Fitting a nanobody to a zinc-finger domain-containing protein

How does a binder grip a surface that is part helix and part loop, with greasy, hydroxyl-bearing and charged side chains close together? Covering nonpolar atoms pays, but polar groups stripped of water need new partners. Our target, a zinc-finger domain-containing protein from Eubacteriales, poses this problem.

The target sequence, possibly one domain of the protein: MQPKYEPSPTPAPNEEAPRGPRCFRCLLSETDHTLYETVRAYIDSLSPELRVPDALYRERLAACTSCKNLINGLCGLCGCFVEARAAKTGSRCPAAAPRW

The starting binder, a 126-residue nanobody: QVQLVESGGGLVQAGGSLRLSCAASGNLDDGTIYGWYRQTPGSQRELVATILITRGSSAGNTNYVDSVKGRFTISGDNAKNTVYLQMSSLKPEDTAVYYCNLFNFDDSEKSFDAYWGQGTQVTVSS

A model of the two together, with the target as the first chain:
Amino acid sequence: MQPKYEPSPTPAPNEEAPRGPRCFRCLLSETDHTLYETVRAYIDSLSPELRVPDALYRERLAACTSCKNLINGLCGLCGCFVEARAAKTGSRCPAAAPRW
Amino acid sequence: QVQLVESGGGLVQAGGSLRLSCAASGNLDDGTIYGWYRQTPGSQRELVATILITRGSSAGNTNYVDSVKGRFTISGDNAKNTVYLQMSSLKPEDTAVYYCNLFNFDDSEKSFDAYWGQGTQVTVSS
């Protein structure tokens, strides 16, 4: 049983105006090139010891793109951009049965 | 907890300029992406510009959608926790409600919050 990693209550943006079509199992790089470039810049700003090697990064992303929780680059369990989270050495998949 | 307040919208003639502000209050993470979005009635909210702000950096990485390149500039003021959208050469097509948002990248608590302001109206008359 994974510990309960429930986020603090936050206003859900899903009551707002439509945010465009949902793309299931899609990365941000596939759905929003402009925002992805800025996320890419964040990843590139990480010092090398905080960033996983490319091979591991690709494995983590492959697991996310086969996961039902991925919508428009965001993981439904943590609400984070998987492209950023998967890049960090201290991160793990937030699922009860972690995929990585 | 982060709160965002937009300001600076209004009515302006085509060819004119406006400067929008987005003031963030609360604790910001190590890396924060601010975005300006806009929306017209009956349409999806459209990204306009983004900026990455990291601690210890005064210059942010900026990106723009093609329709505003050369006319809009996003910038930040780390001392005020504020980002700006300088809009120039405004066209009637730029008429929309403009929203500021931010994304934090602190995943240590598994809390990931996208924060949005309430929006500010920009109306460009011909």

Every structure and every effect on binding here is computed, not measured. Numbering runs sequentially along each chain rather than by an antibody scheme, and residues belong to the binder unless marked as the target's. Each design is made from the running best, initially the starting binder.

1. Problem: Say whether L52V, in CDR2, raises predicted binding. Solution: It doesn't; it lowers it. L52 rests against target A41 and Y42 on a helix, and with valine no reliable pose emerges. The shorter side chain may fail to reach this patch, and leucine stays.

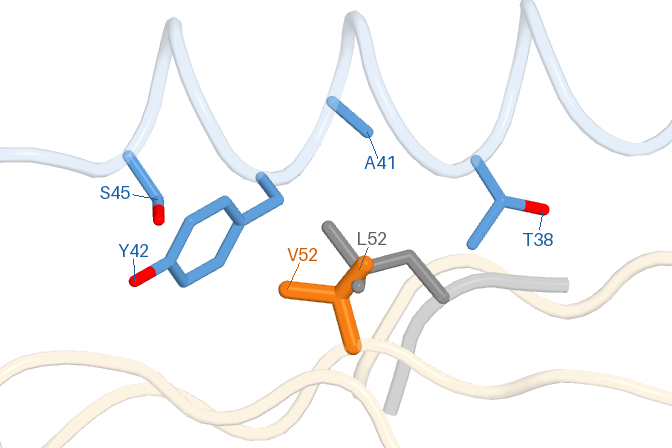
L52V beside target T38, A41, Y42 and S45, with the old side chain gray, the new one orange and target residues blue. In every panel, a dashed line is a polar contact in that particular model; only those that persist from model to model count as bonds in the text.

2. Problem: Is the variant with I33P in CDR1 and L52H predicted to bind worse than the running best? Solution: Yes, it is worse, and both swaps are dropped. I33 lies against target T38 and V39, near the patch under L52, and the variant cannot be placed with confidence. Proline restricts the backbone and histidine adds polarity; either could be responsible.

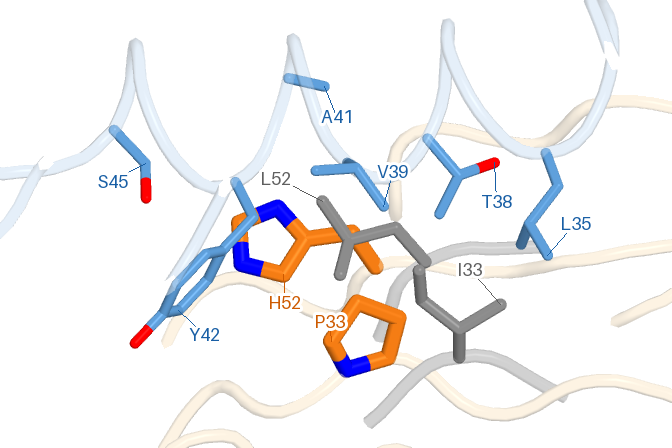
I33P and L52H with target L35, T38, V39, A41, Y42 and S45.

3. Problem: Is D107S, in CDR3, expected to make the nanobody bind worse? Solution: No, about equally. The salt bridge from D107 to target K88 gives way to a glancing contact, and the pose shifts. That charge pair seems dispensable, perhaps because water competes for it. The running best keeps D107.

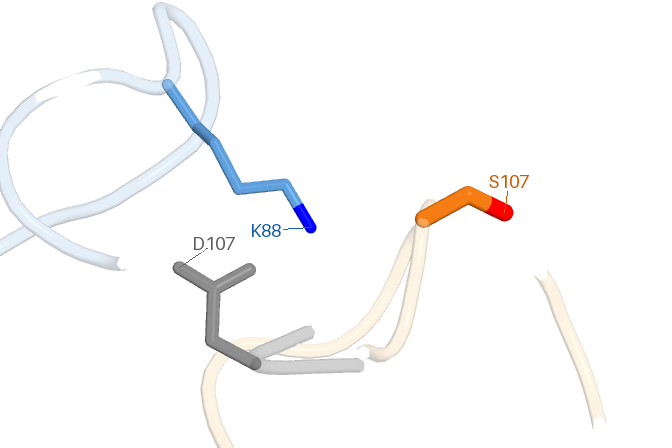
D107S near target K88, with the old binder laid onto the new pose.

4. Problem: Is the modelled interaction likely to be reinforced by T50L, in CDR2? Solution: No, likely undermined, so threonine stays. T50 touches target L35 and T38 and hydrogen-bonds to the latter, whereas leucine yields no dependable pose. Its extra bulk or missing hydroxyl could explain this.

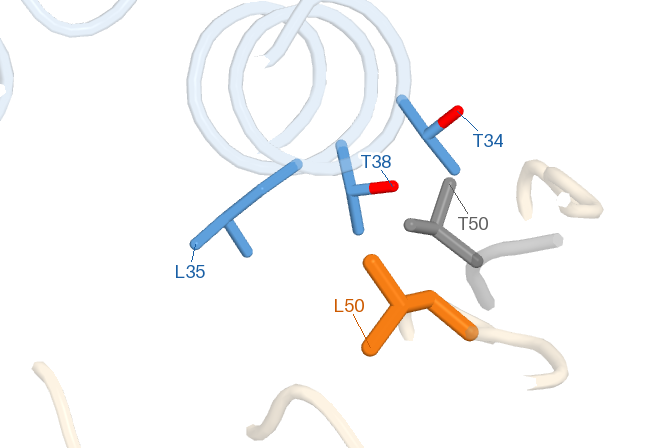
T50L with target T34, L35 and T38.

5. Problem: Does T50N do anything to predicted binding at all? Solution: Yes, it weakens it greatly and is discarded. Asparagine can hydrogen-bond, yet no convincing pose remains. Polarity alone apparently cannot replace threonine's compact fit against target L35 and T38.

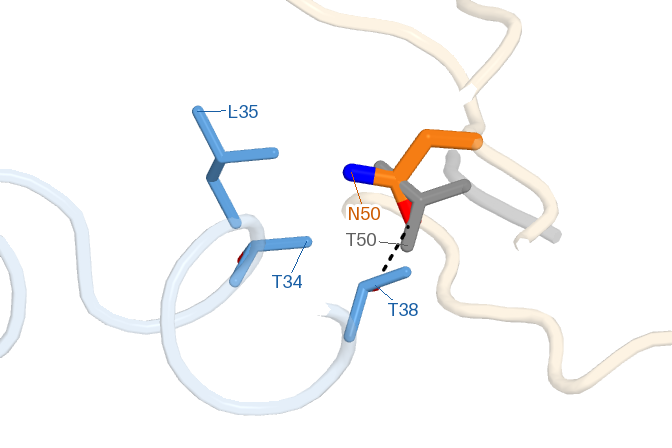
T50N with target T34, L35 and T38.

6. Problem: Say whether K110G, in CDR3, raises predicted binding. Solution: It does, and it joins the running best. K110 only grazes target R85, while G110 hydrogen-bonds to it through the backbone. Removing a positive charge near arginine may help, as may glycine's freedom to bend.

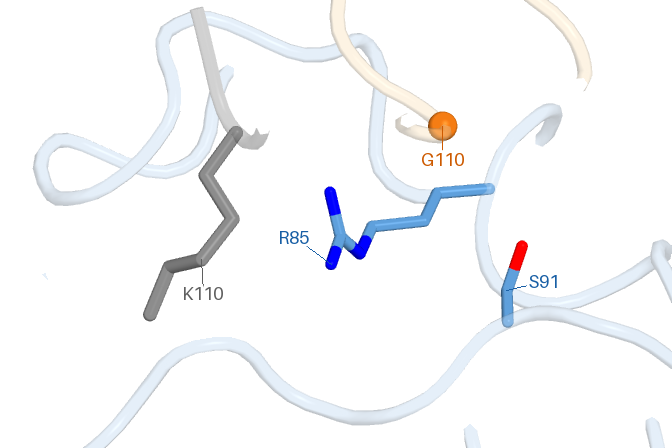
K110G near target R85 and S91, with the old binder laid onto the new pose.

7. Problem: Is the variant with G110N and F112L, both in CDR3, predicted to bind worse than the running best? Solution: Yes, it is worse, and neither swap is kept. N110 leans on target R85 without the backbone hydrogen bond. F112 covers target G79, C80 and F81, but leucine retains only C80, and the pose shifts. Either loss could matter.

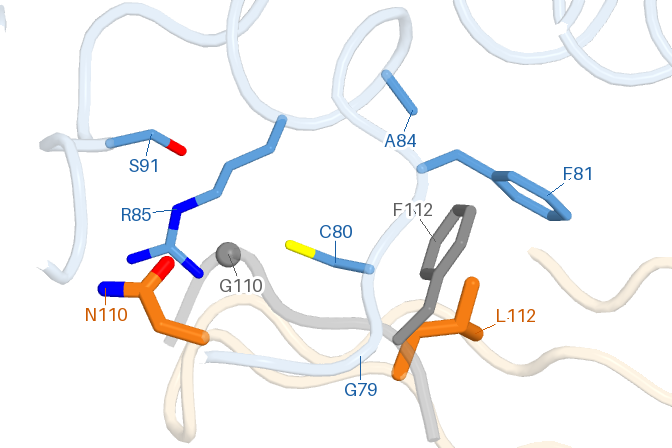
G110N and F112L with target G79, C80, F81, A84, R85 and S91.

8. Problem: Is the S111Y variant, altered in CDR3, expected to bind worse? Solution: No, about equally, so serine stays. S111 skims target C78 and R85, while tyrosine settles against C78. The added packing brings no evident benefit.

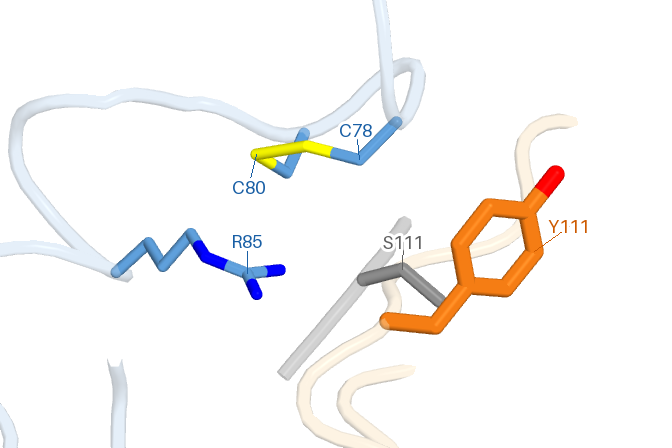
S111Y with target C78, C80 and R85.

9. Problem: Is the modelled interaction likely to be reinforced by L52R? Solution: No, likely undermined severely, and leucine remains. Its contacts with target A41 and Y42 give way to an uncertain pose. Taken with valine and the histidine-containing design, this suggests a patch that prefers a nonpolar group of leucine's reach.

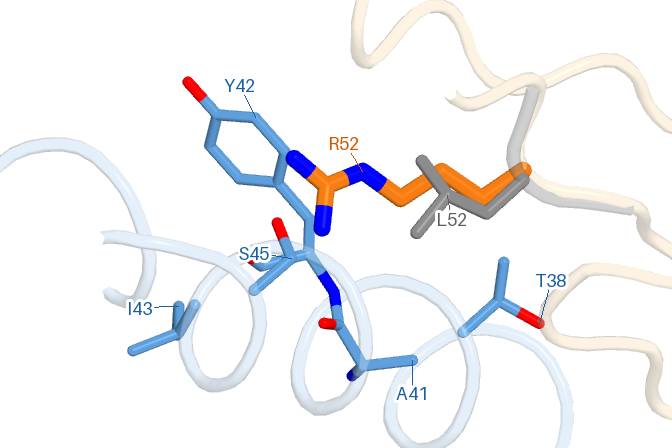
The L52R variant laid onto the earlier design's pose, with target T38, A41, Y42, I43 and S45.

10. Problem: With G110 now present, does T50L do anything to predicted binding? Solution: Yes, it weakens it again and is dropped. This time there is a pose to inspect: leucine touches target T34, L35 and T38 but lacks the hydrogen bond. The binder shifts, and framework residues L47 and V65 lose their contacts with target L35 and T34, respectively. Extra packing in one place can cost packing nearby.

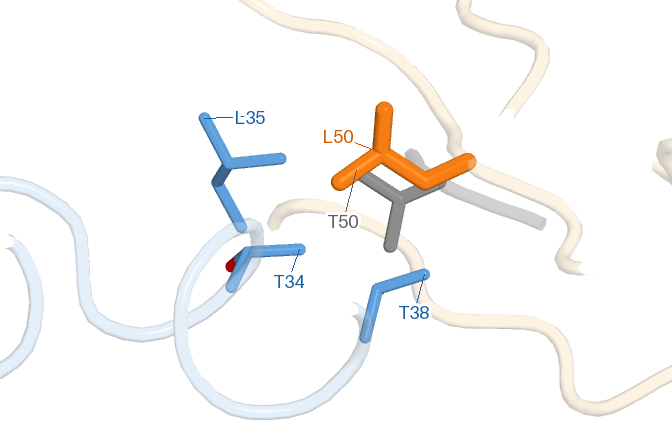
T50L in the G110 design, with target T34, L35 and T38.

11. Problem: Say whether T50I raises predicted binding. Solution: It doesn't; it lowers it sharply, leaving no trustworthy pose. Isoleucine branches like threonine but is larger and has no hydroxyl for target T38. All the replacements tried suggest that small size and a hydroxyl suit this position, and T50 stays.

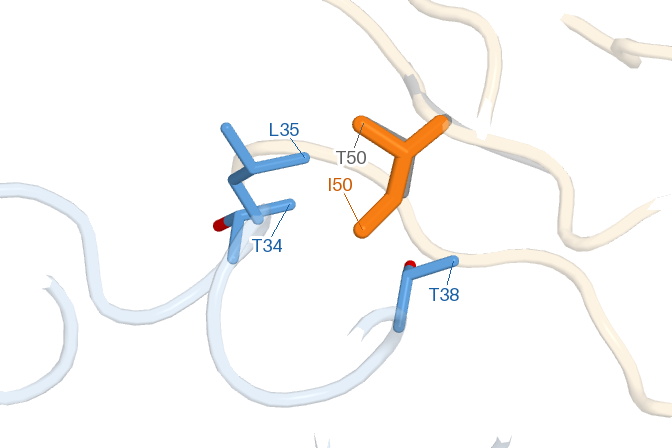
The T50I variant laid onto the earlier design's pose, with target T34, L35 and T38.

12. Problem: Is the F105H variant, altered in CDR3, predicted to bind worse than the running best? Solution: Yes, far worse, so it is set aside. F105 nestles against target Y42 and A84, whereas the variant finds no settled placement. A smaller, more polar ring probably suits that nonpolar contact poorly.

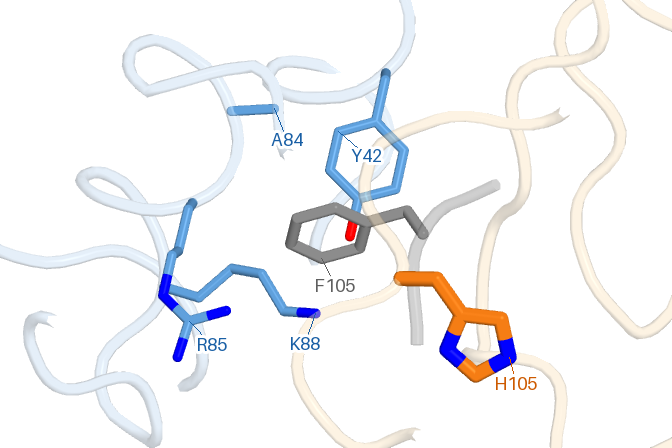
F105H with target Y42, A84, R85 and K88.

13. Problem: Is the G31R variant, altered in CDR1, expected to bind worse? Solution: No, better, and it becomes the running best. Glycine scarcely reaches target Y42. Arginine lies along target Y42 and S45, hydrogen-bonding to that serine's side chain and backbone. In CDR3, the backbones of D106 and E109 gain hydrogen bonds to target K88, and D107 meets target L46, so the benefit may extend across loops.

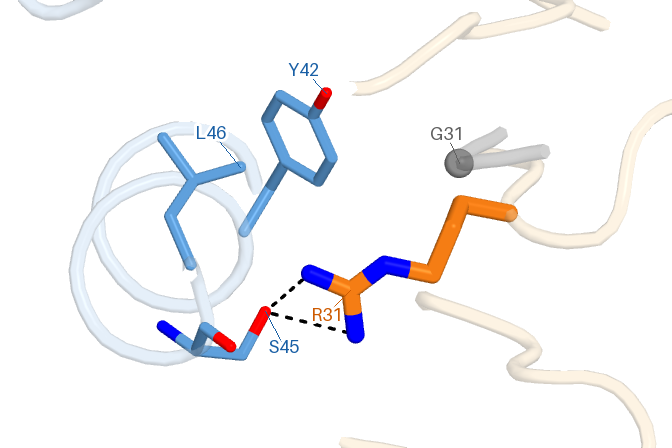
G31R with target Y42, S45 and L46.

14. Problem: Is the modelled interaction likely to be reinforced by R31L, F105I and S111Q together? Solution: No, likely undermined badly, and none is kept. No reliable pose remains. Leucine cannot reproduce R31's hydrogen bonds to target S45, isoleucine removes the ring beside target Y42, and glutamine replaces a serine that only brushes target C80 and R85. We cannot assign the loss to one swap.

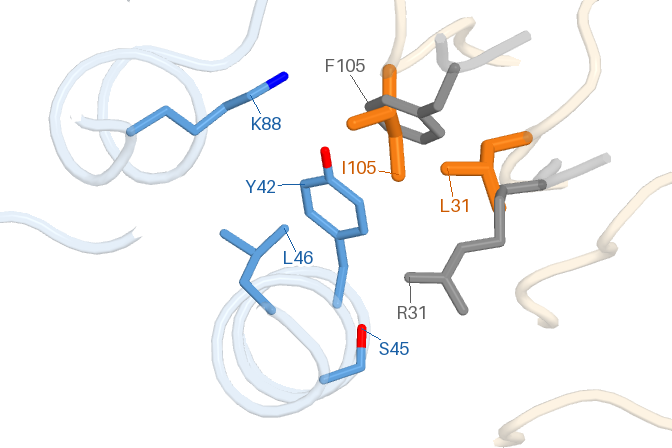
R31L and F105I with target Y42, S45, L46 and K88.

15. Problem: Do S111Q, F112D and D113Y, all in CDR3, do anything to predicted binding? Solution: Yes, they strengthen it, and all are carried forward. Q111 replaces serine's faint contacts with hydrogen bonds to target R85 and the backbone of target C78. D112 gives up phenylalanine's contacts with target G79 and F81, keeps target C80 and forms a salt bridge with target K88. D113 grazes target K4, while Y113 has no consistent partner. Elsewhere, T50 and N63 pick up packing against target L35 and T34, respectively. The new polar bonds plausibly help, but the credit belongs to the set.

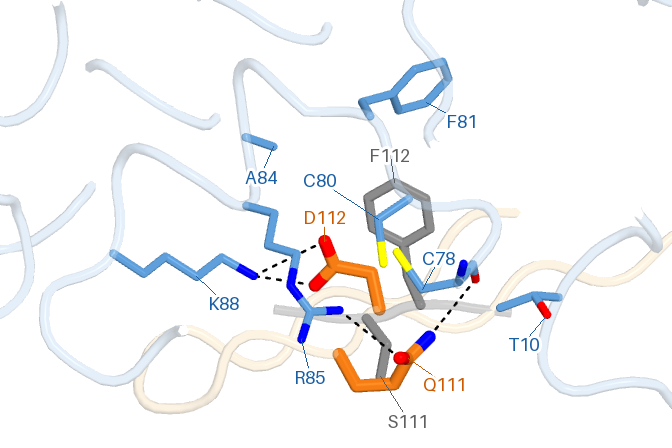
S111Q and F112D with target T10, C78, C80, F81, A84, R85 and K88.

16. Problem: Say whether Q111R raises predicted binding. Solution: It doesn't; it lowers it, so glutamine stays. Arginine loses the hydrogen bonds to target C78 and R85 and finds no lasting contact, while E109's backbone bond to target K88 also disappears. Its length, or repulsion from target R85, may turn it away.

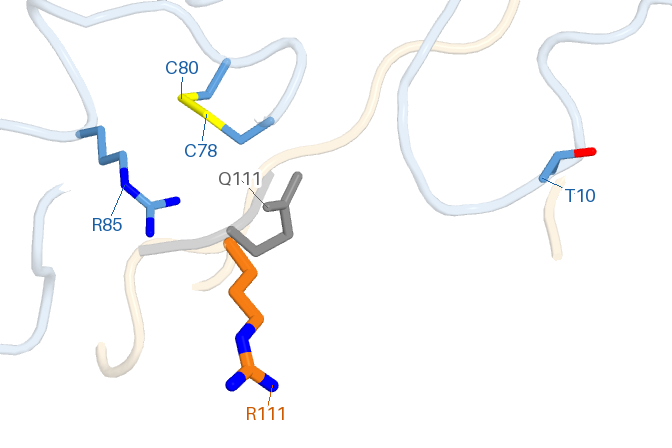
Q111R with target T10, C78, C80 and R85.

17. Problem: Is the variant with D29E in CDR1 and T54I in CDR2 predicted to bind worse than the running best? Solution: No, it is better, and both swaps are kept. Neither old residue contacts the target steadily; E29 still doesn't, and I54 just brushes target S45. Elsewhere, T50 recovers a hydrogen bond to target T38 that had lapsed, S108 bonds backbone to backbone with target G90, and E109 loses its bond to target K88. The swapped residues' own contacts do not explain the gain.

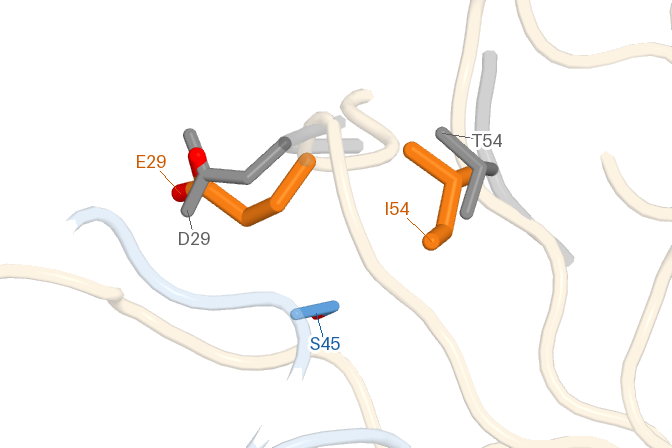
D29E and T54I with target S45.

This last design is the overall best, predicted to bind far better than the start, with a confidently modelled interface. It carries D29E, G31R, T54I, K110G, S111Q, F112D and D113Y.

Its sequence: QVQLVESGGGLVQAGGSLRLSCAASGNLEDRTIYGWYRQTPGSQRELVATILIIRGSSAGNTNYVDSVKGRFTISGDNAKNTVYLQMSSLKPEDTAVYYCNLFNFDDSEGQDYAYWGQGTQVTVSS

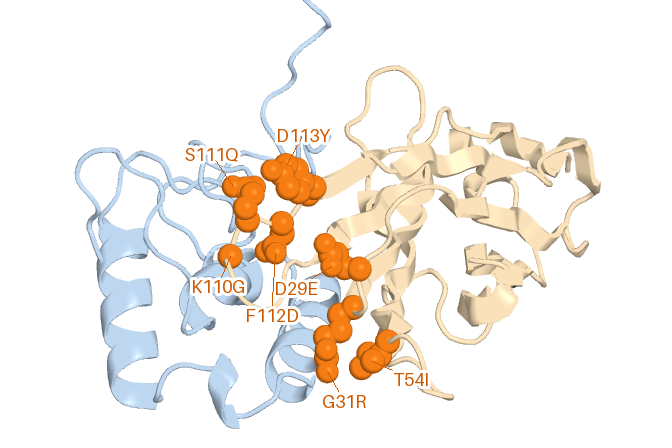
The whole final complex, with the target pale blue, the binder pale orange and side chains that differ from the start as orange spheres.

What, then, does this target want? Along its helix, the predictions favor a small hydroxyl-bearing T50 at target T38, nonpolar L52 and aromatic F105 around target Y42, and a long hydrogen-bond donor, R31, reaching target S45. I33 and framework residues L47, N61, N63 and V65 also line this helix, though none is tested alone.

Around target C78 to K88, the predictions favor a flexible G110 and a neutral, hydrogen-bonding Q111. Acidic D112 pairs with target K88, but its support comes only from a combined design. The predictions argue against larger side chains at binder position 50, shorter or charged ones at 52, a polar ring at 105, and positive charge at 110 or 111 beside target R85.